The target was glutaredoxin: MKAVVYSRDNCQWCDRVRQLFKSVDIKYIEYKYGVDYTKQEFQQEFGCDATFPQIQIDNKHIGGCKDTLHYLKTKNLI

The starting antibody Fv, with each chain numbered sequentially, was: VH: EVQLVESGGGLVQPGGSLRLSCATSGYTNNILALHWVRQAPGKGLEWVASIEVDTGTTNYNQRFKGRFTISLDKSKRTAYLQMNSLRAEDTAVYYCASEGLLFEDYWGQGTLVTVSS VL: DIQMTQSPSSLSASVGDRVTITCRASQSVSDEDPDDLHWYQQKPGKAPKVLISYDDELRSGVPSRFSGSGSGTDFTLTISSLQPEDFATYYCQHDYNQVSTFGQGTKVEIK

Predicted starting complex, target first:
Amino acid sequence: MKAVVYSRDNCQWCDRVRQLFKSVDIKYIEYKYGVDYTKQEFQQEFGCDATFPQIQIDNKHIGGCKDTLHYLKTKNLI
Amino acid sequence: EVQLVESGGGLVQPGGSLRLSCATSGYTNNILALHWVRQAPGKGLEWVASIEVDTGTTNYNQRFKGRFTISLDKSKRTAYLQMNSLRAEDTAVYYCASEGLLFEDYWGQGTLVTVSS
Amino acid sequence: DIQMTQSPSSLSASVGDRVTITCRASQSVSDEDPDDLHWYQQKPGKAPKVLISYDDELRSGVPSRFSGSGSGTDFTLTISSLQPEDFATYYCQHDYNQVSTFGQGTKVEIK
Repeated sequence: MKAVVYSRDNCQWCDRVRQLFKSVDIKYIEYKYGVDYTKQEFQQEFGCDATFPQIQIDNKHIGGCKDTLHYLKTKNLI
Repeated sequence: EVQLVESGGGLVQPGGSLRLSCATSGYTNNILALHWVRQAPGKGLEWVASIEVDTGTTNYNQRFKGRFTISLDKSKRTAYLQMNSLRAEDTAVYYCASEGLLFEDYWGQGTLVTVSS
Repeated sequence: DIQMTQSPSSLSASVGDRVTITCRASQSVSDEDPDDLHWYQQKPGKAPKVLISYDDELRSGVPSRFSGSGSGTDFTLTISSLQPEDFATYYCQHDYNQVSTFGQGTKVEIK
């Protein structure tokens, strides 16, 4: 199982998602706002009202932190 | 489940200091942050401070102007609140609370601090 | 810092009534998910009990008559059918920039 995290600086829940993935041994690649993508690119991909972070798992867009926790629960990983 | 037990409350004179402890036990792997929250007699809840368990990052209610310091000893699974320059208006029950990864939050029973001459 | 204003400050209602408590933040909330808005119940002489975390996540063991909703600056706790054991004071709590603030509380009295 591999994840992709779209994050930004000064993001408490981005920090918490990193901790979550570490605690359940999910490897991830992280793209950071302002370094790896622009606001326009983020909104084109995730919508104009999208929040941070955005998570993909096994090439599926899962959503934010809340969606990711529910997803991992359905997979019995947490 | 997580259990939190506060201790260290008591009677103290204005200008004095007191250190509160919050011992955590049970399944604590889910704890993201520990918080201190207080309640003066007949009043509502007031957040005091928090500490992120993994990073050690601390945050404070600015109302206390650096008089209070939160800390965490991971080896003892215990958070602390150091309170200095205490005033009568600091009289309250002080609760410790956990913020959990799986949306499971717990509160202790509280410890009473009385600041009086 | 953000001020949290609860409405109403107190209310009286009958068993079976639908009760709505609102919480309003003085500023727009963070662009992070989830919304760090929580609801607590406190009975006299007891520690607060978490009812709902992160806007709408019902805590284990909390009756399904409790629900949360809202976004932006306006958040609502709803009790769909008030029961005698729901007599309590209710608080919202919101985190913004890792600084937390409680609302002033809403006292619910059963007629």

All structures and binding effects described here came from computation rather than experiment.

## Variant 1

Heavy-chain L101V shortened a CDR-H3 leucine that lay against target L20. The predicted effect was negative. Valine met target Q19 and S23 instead, suggesting that it could not preserve the hydrophobic contact.

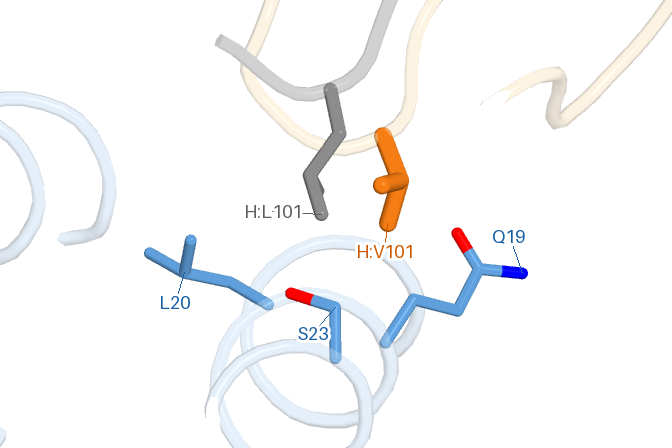
Heavy-chain L101V near target Q19, L20 and S23, with the old side chain gray, the new one orange and target residues blue. Each close-up shows one of several predicted models, with close polar atoms joined by dashes; the description keeps to bonds found in a majority of the models.

## Variant 2

Heavy-chain L101I replaced the same leucine, beside target L20, with its isomer. The variant was a poorer predicted binder. Isoleucine kept L20 and added Q19, so lost contact was no explanation; branching near the backbone, shared with valine, may have suited this loop poorly.

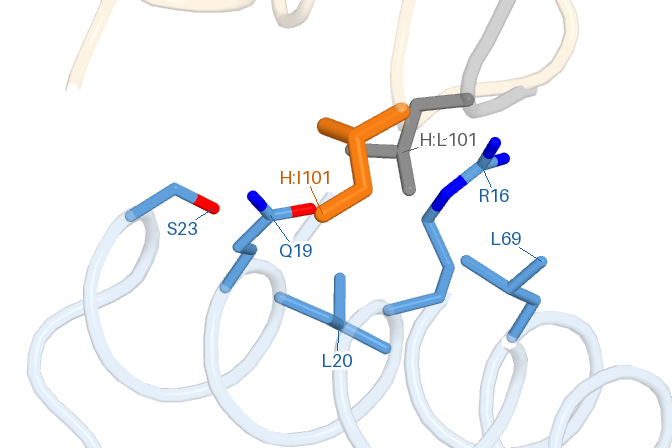
Heavy-chain L101I with target R16, Q19, L20, S23 and L69.

## Variant 3

Light-chain P34Y replaced a CDR-L1 proline touching target W13 and K66. This was expected to hurt. Tyrosine retained both and hydrogen-bonded to the target backbone at C65 and K66, but light-chain D31 and E32 lost backbone hydrogen bonds to the target. Proline's rigid ring may have been positioning the loop.

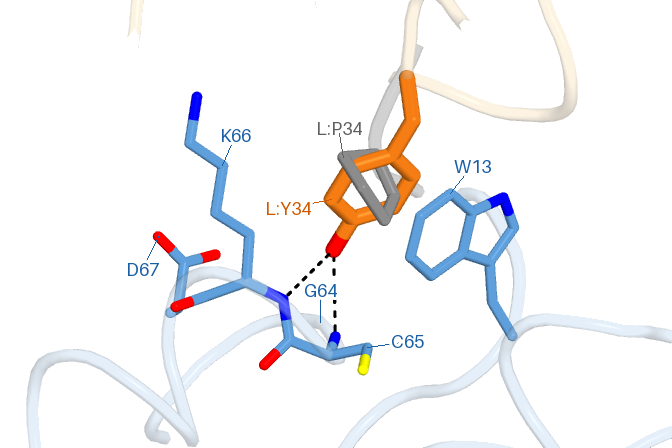
Light-chain P34Y with target W13, G64, C65, K66 and D67.

## Variant 4

Heavy-chain L32E was combined with light-chain D33F and D36F. L32 had contacted target R16, D33 had engaged T51 and the F52 backbone, and D36 had grazed Q12 and W13. By the model, binding became far less likely. No reliable binding mode emerged, and no single substitution could be blamed.

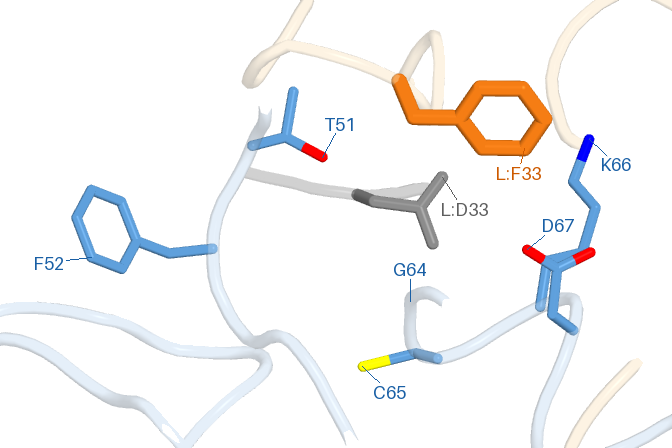
Light-chain D33F with target T51, F52, G64, C65, K66 and D67.

## Variant 5

Heavy-chain L32F placed an aromatic ring at the CDR-H1 position touching target R16. It was predicted to stabilize the complex and became the running best. Phenylalanine spanned target Q12, D15, R16 and Q19, probably because a flat ring could cover the nonpolar stems of these helical side chains.

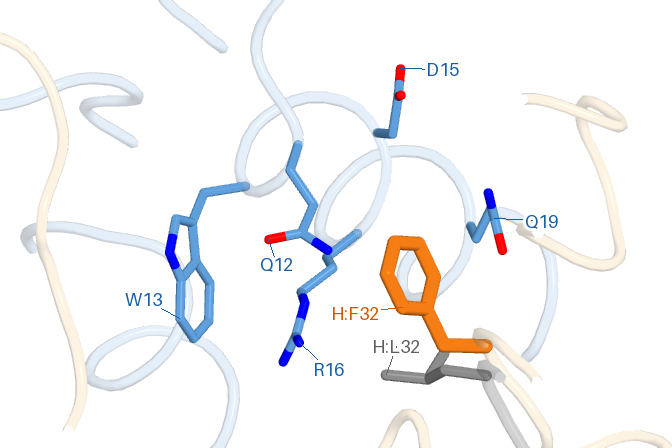
Heavy-chain L32F with target Q12, W13, D15, R16 and Q19.

## Variant 6

Heavy-chain F32P accompanied light-chain D33T and D56Q. F32 had covered the target helix, while D33 and D56 had formed salt bridges with target R8 and K66, respectively. The predicted effect was strongly negative. The complex could not be modelled with confidence; losing the ring, either charge or a combination could have been responsible.

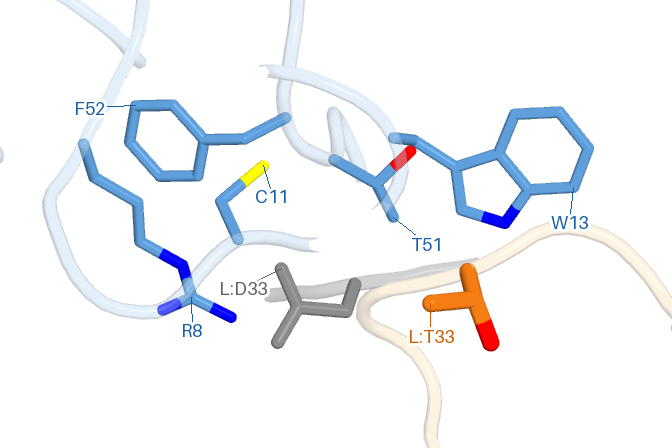
Light-chain D33T with target R8, C11, W13, T51 and F52.

## Variant 7

Light-chain P34G removed the proline ring resting on target W13. The variant was less likely to bind, by the model. Glycine left W13 and only brushed target K66. As with tyrosine, the loop may have missed proline's conformational restraint.

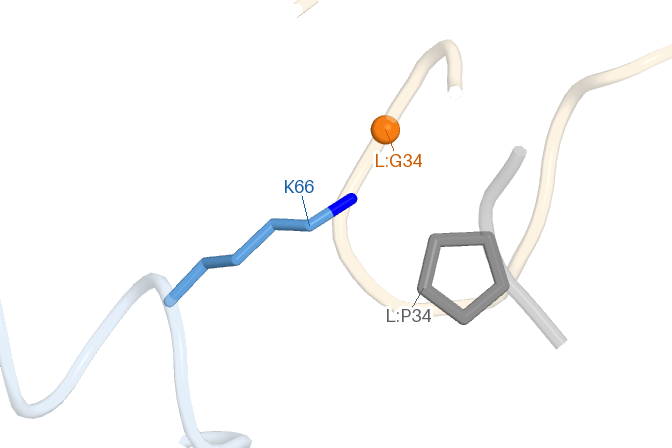
Light-chain P34G with target K66.

## Variant 8

Heavy-chain D54T neutralized a CDR-H2 aspartate adjoining target Q19. It was expected to hurt considerably. Threonine added a hydrogen bond to Q19, but heavy-chain F32 and E52 lost target D15, and light-chain E57 lost a salt bridge to target K66. Removing negative charge near target K22 may also have mattered.

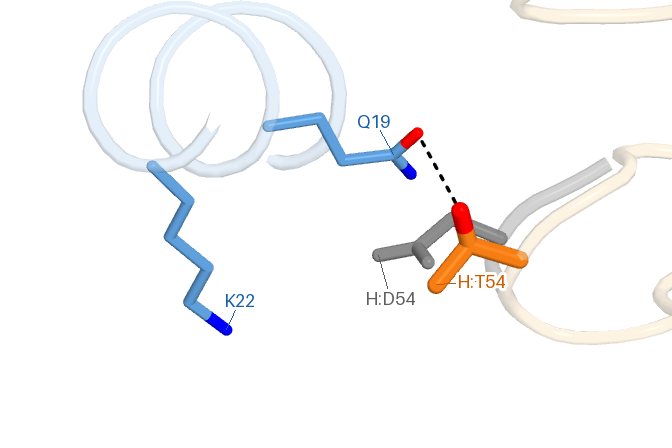
Heavy-chain D54T with target Q19 and K22.

## Variant 9

Light-chain D31Q changed a CDR-L1 residue that by then only skimmed target A50 and T51. The result was a better predicted binder and the new running best. Glutamine's contacts, now including target D49, remained marginal and did not explain the gain, although relief of repulsion from D49 was conceivable.

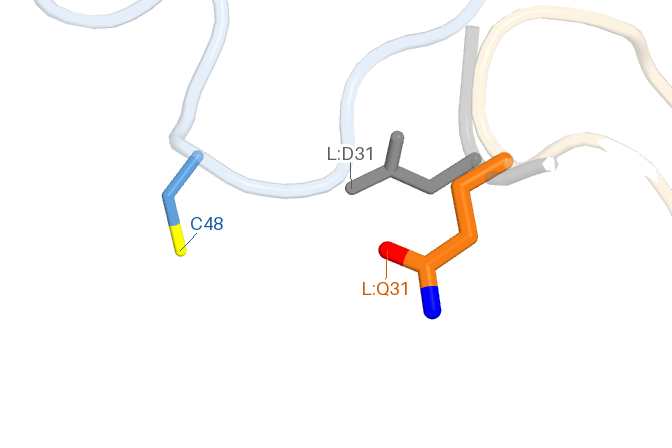
Light-chain D31Q with target C48.

## Variant 10

Light-chain D95E lengthened a CDR-L3 residue with no consistent target partner. The predicted effect was neutral, and the substitution was not kept. Glutamate scarcely reached target Q12, apparently too little to matter.

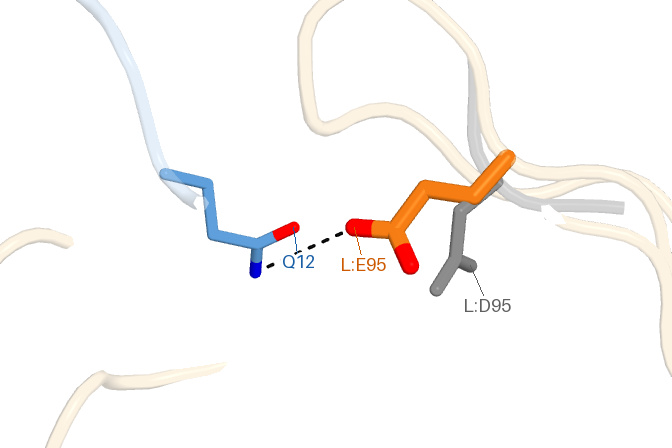
Light-chain D95E with target Q12.

## Variant 11

Heavy-chain L101E and F103L were combined with light-chain S30D. L101 had touched target Q19, F103 had touched K66 and L69, and S30 had lacked a regular partner. Together they were predicted to stabilize the complex, and all entered the running best.

E101 hydrogen-bonded to target Q19 and S23 while lying against L20, a plausible fit for a nonpolar stem with a polar tip. L103 met target W13 and L69, and D30 remained unengaged. Heavy-chain N30 and I31 also gained hydrogen bonds, and light-chain D36 paired with target K66. The individual contributions were unresolved.

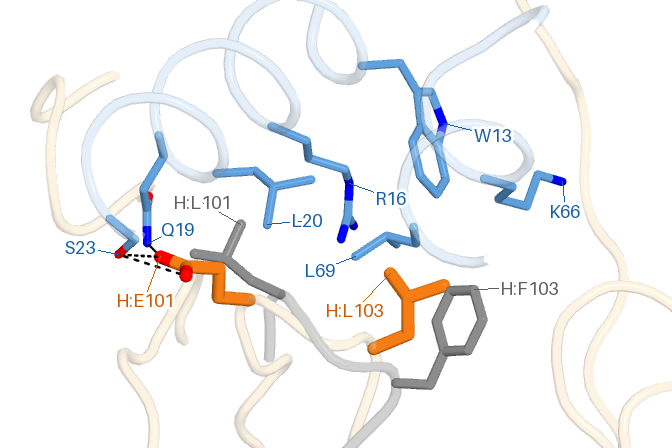
Heavy-chain L101E and F103L with target W13, R16, Q19, L20, S23, K66 and L69.

## Variant 12

Light-chain D36M replaced the aspartate salt-bridged to target K66. Predicted binding was essentially unchanged, and the running best stood. Methionine leaned on target W13 while light-chain D56 took over the salt bridge, which probably offset the loss.

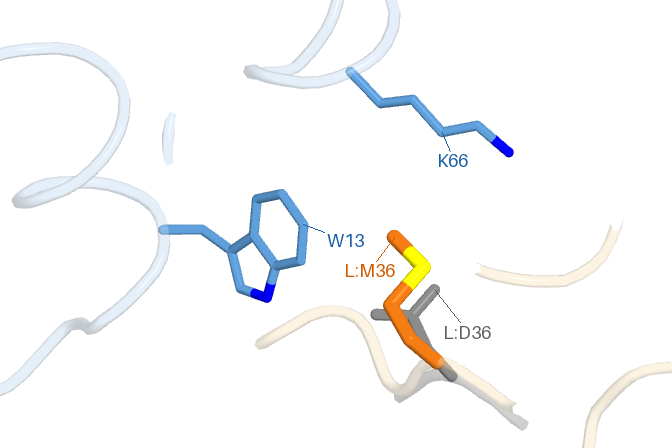
Light-chain D36M with target W13 and K66.

## Variant 13

Heavy-chain L102I was joined by light-chain P34G and E57L. L102 had contacted target I78, P34 had contacted W13 and T51, and E57 had held no persistent contact. The set was predicted to destabilize the complex severely. No dependable structure resulted. P34G had been unfavorable alone, but its share here was unknown.

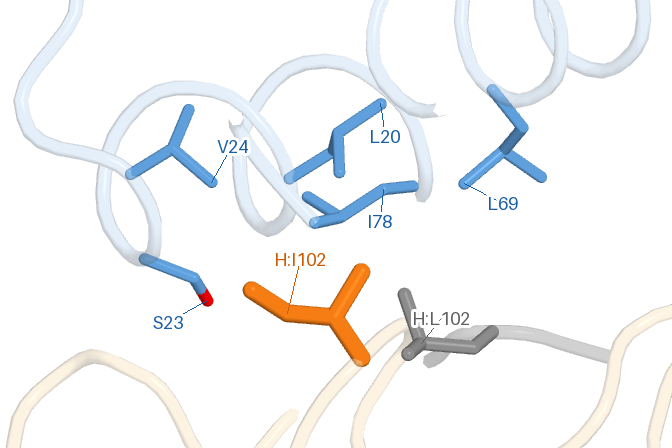
Heavy-chain L102I with target L20, S23, V24, L69 and I78.

## Variant 14

Heavy-chain F32Y added a hydroxyl to the ring covering target Q12, D15 and R16. By the model, the variant was much less likely to bind. Its placement on the target was too uncertain to interpret; the site may have lacked room or a hydrogen-bonding partner for the hydroxyl.

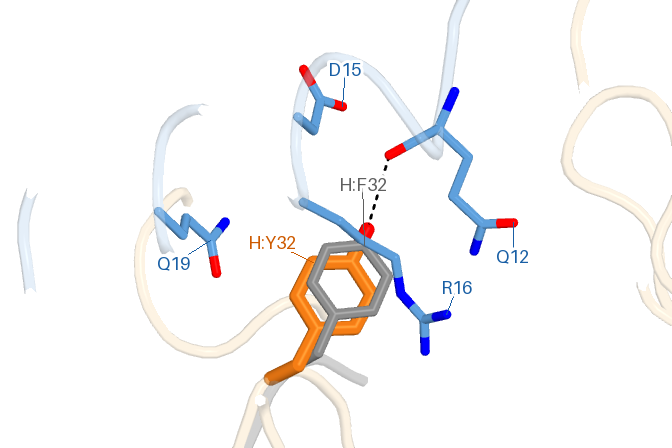
Heavy-chain F32Y with target Q12, D15, R16 and Q19.

## Variant 15

Heavy-chain I31V trimmed a CDR-H1 residue whose backbone hydrogen-bonded to target Q19. It was expected neither to help nor to hurt, and was not adopted. Valine kept the bond, consistent with an interaction that depended little on the side chain.

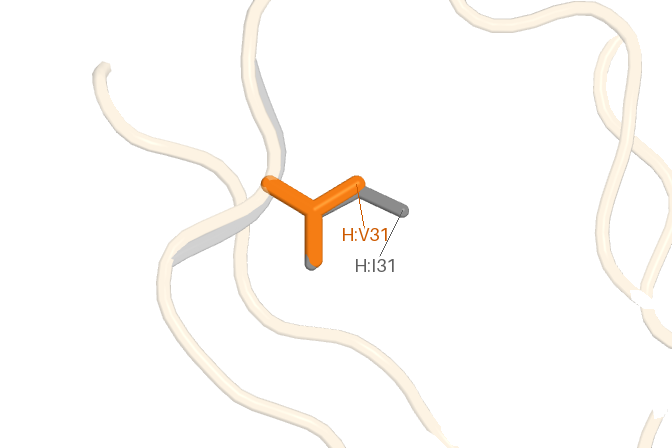
Heavy-chain I31V, with no target residue close enough to show.

## Variant 16

Heavy-chain D54R and G100T came with light-chain D36F. D54 and D36 had formed salt bridges with target K22 and K66, respectively, and G100 had grazed R16. This was a much poorer predicted binder. R54 brought positive charge near K22, T100 found no lasting partner, and F36 lay against target W13 and K66. Charge reversal was a plausible contributor, given the D54T result, but was not tested alone.

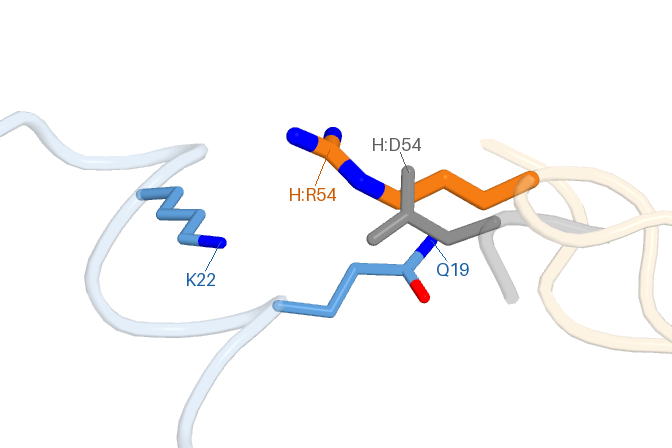
Heavy-chain D54R with target Q19 and K22.

## Variant 17

Light-chain Y54R replaced a CDR-L2 tyrosine lying against target W13 and K66. The predicted effect was large and negative. Arginine kept W13 but approached target R16, and the antibody shifted, with heavy-chain E101 losing target Q19 and L20. Repulsion between the arginines was a likely cause.

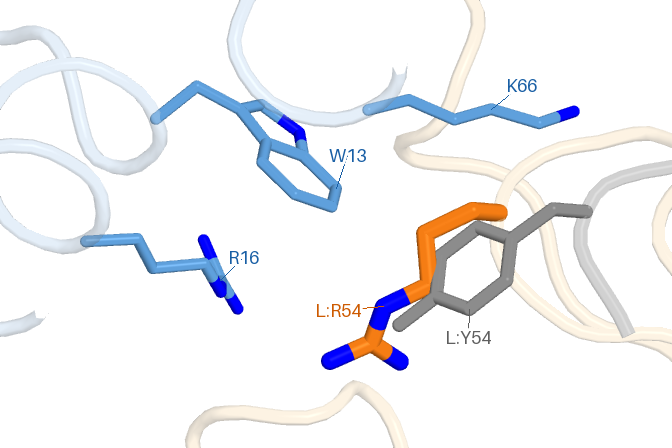
Light-chain Y54R with target W13, R16 and K66.

## Variant 18

Heavy-chain L102I was combined with light-chain D36M and E57L. L102 had touched target I78, D36 had paired with K66, and E57 had lacked a stable partner. The combination was expected to hurt greatly. It yielded no trustworthy arrangement. Because D36M alone was neutral, suspicion fell on L102I, E57L or both, which variant 13 also carried.

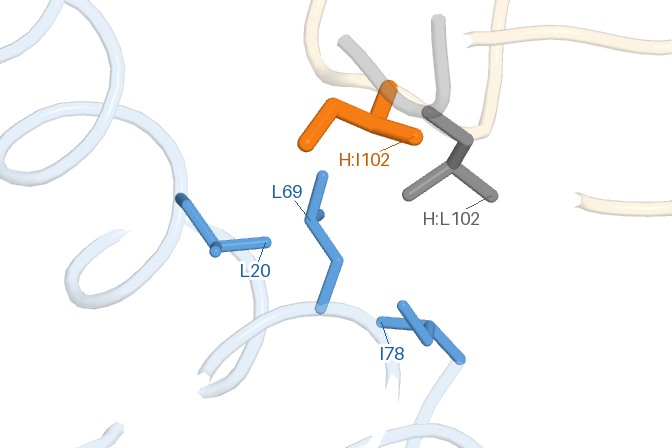
Heavy-chain L102I with target L20, L69 and I78.

## Overall best design

Variant 11 was the best overall, with a confidently modelled interface and far better predicted binding than the start. It carried heavy-chain L32F, L101E and F103L and light-chain S30D and D31Q.

Its sequence was: VH: EVQLVESGGGLVQPGGSLRLSCATSGYTNNIFALHWVRQAPGKGLEWVASIEVDTGTTNYNQRFKGRFTISLDKSKRTAYLQMNSLRAEDTAVYYCASEGELLEDYWGQGTLVTVSS VL: DIQMTQSPSSLSASVGDRVTITCRASQSVDQEDPDDLHWYQQKPGKAPKVLISYDDELRSGVPSRFSGSGSGTDFTLTISSLQPEDFATYYCQHDYNQVSTFGQGTKVEIK

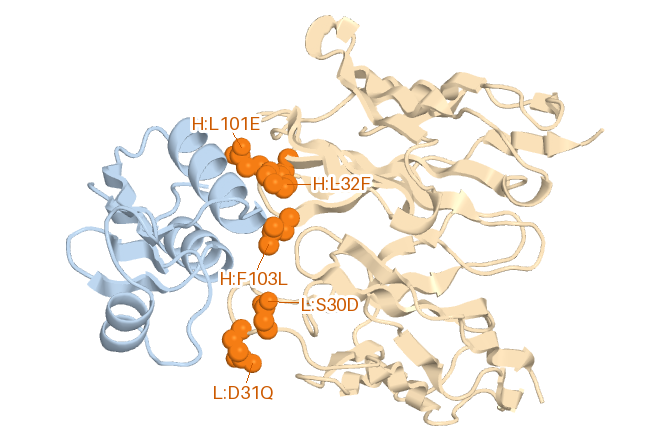
The final complex, with the target pale blue, the antibody pale orange and side chains differing from the start as orange spheres.

The predictions favored covering the target helix from Q12 to S23 with phenylalanine at heavy-chain 32 and, as part of a combined change, glutamate at heavy-chain 101. Nonpolar contacts came from leucines at heavy-chain 102 and 103, against target I78, W13 and L69, and from light-chain P34 and Y54 around W13. Acidic side chains answered the target's positive charges: heavy-chain E99 at R16, heavy-chain D54 at K22, light-chain E32 at R8 and K39, light-chain D33 at R8, and light-chain D36 or D56 at K66. At peripheral light-chain 31, glutamine was preferred to aspartate.

The predictions disfavored tyrosine at heavy-chain 32, valine or isoleucine at heavy-chain 101, glycine or tyrosine at light-chain 34, loss of the acid at heavy-chain 54, and arginine at light-chain 54 near target R16. Extra hydrogen bonds did not ensure better predicted binding when contacts elsewhere were lost.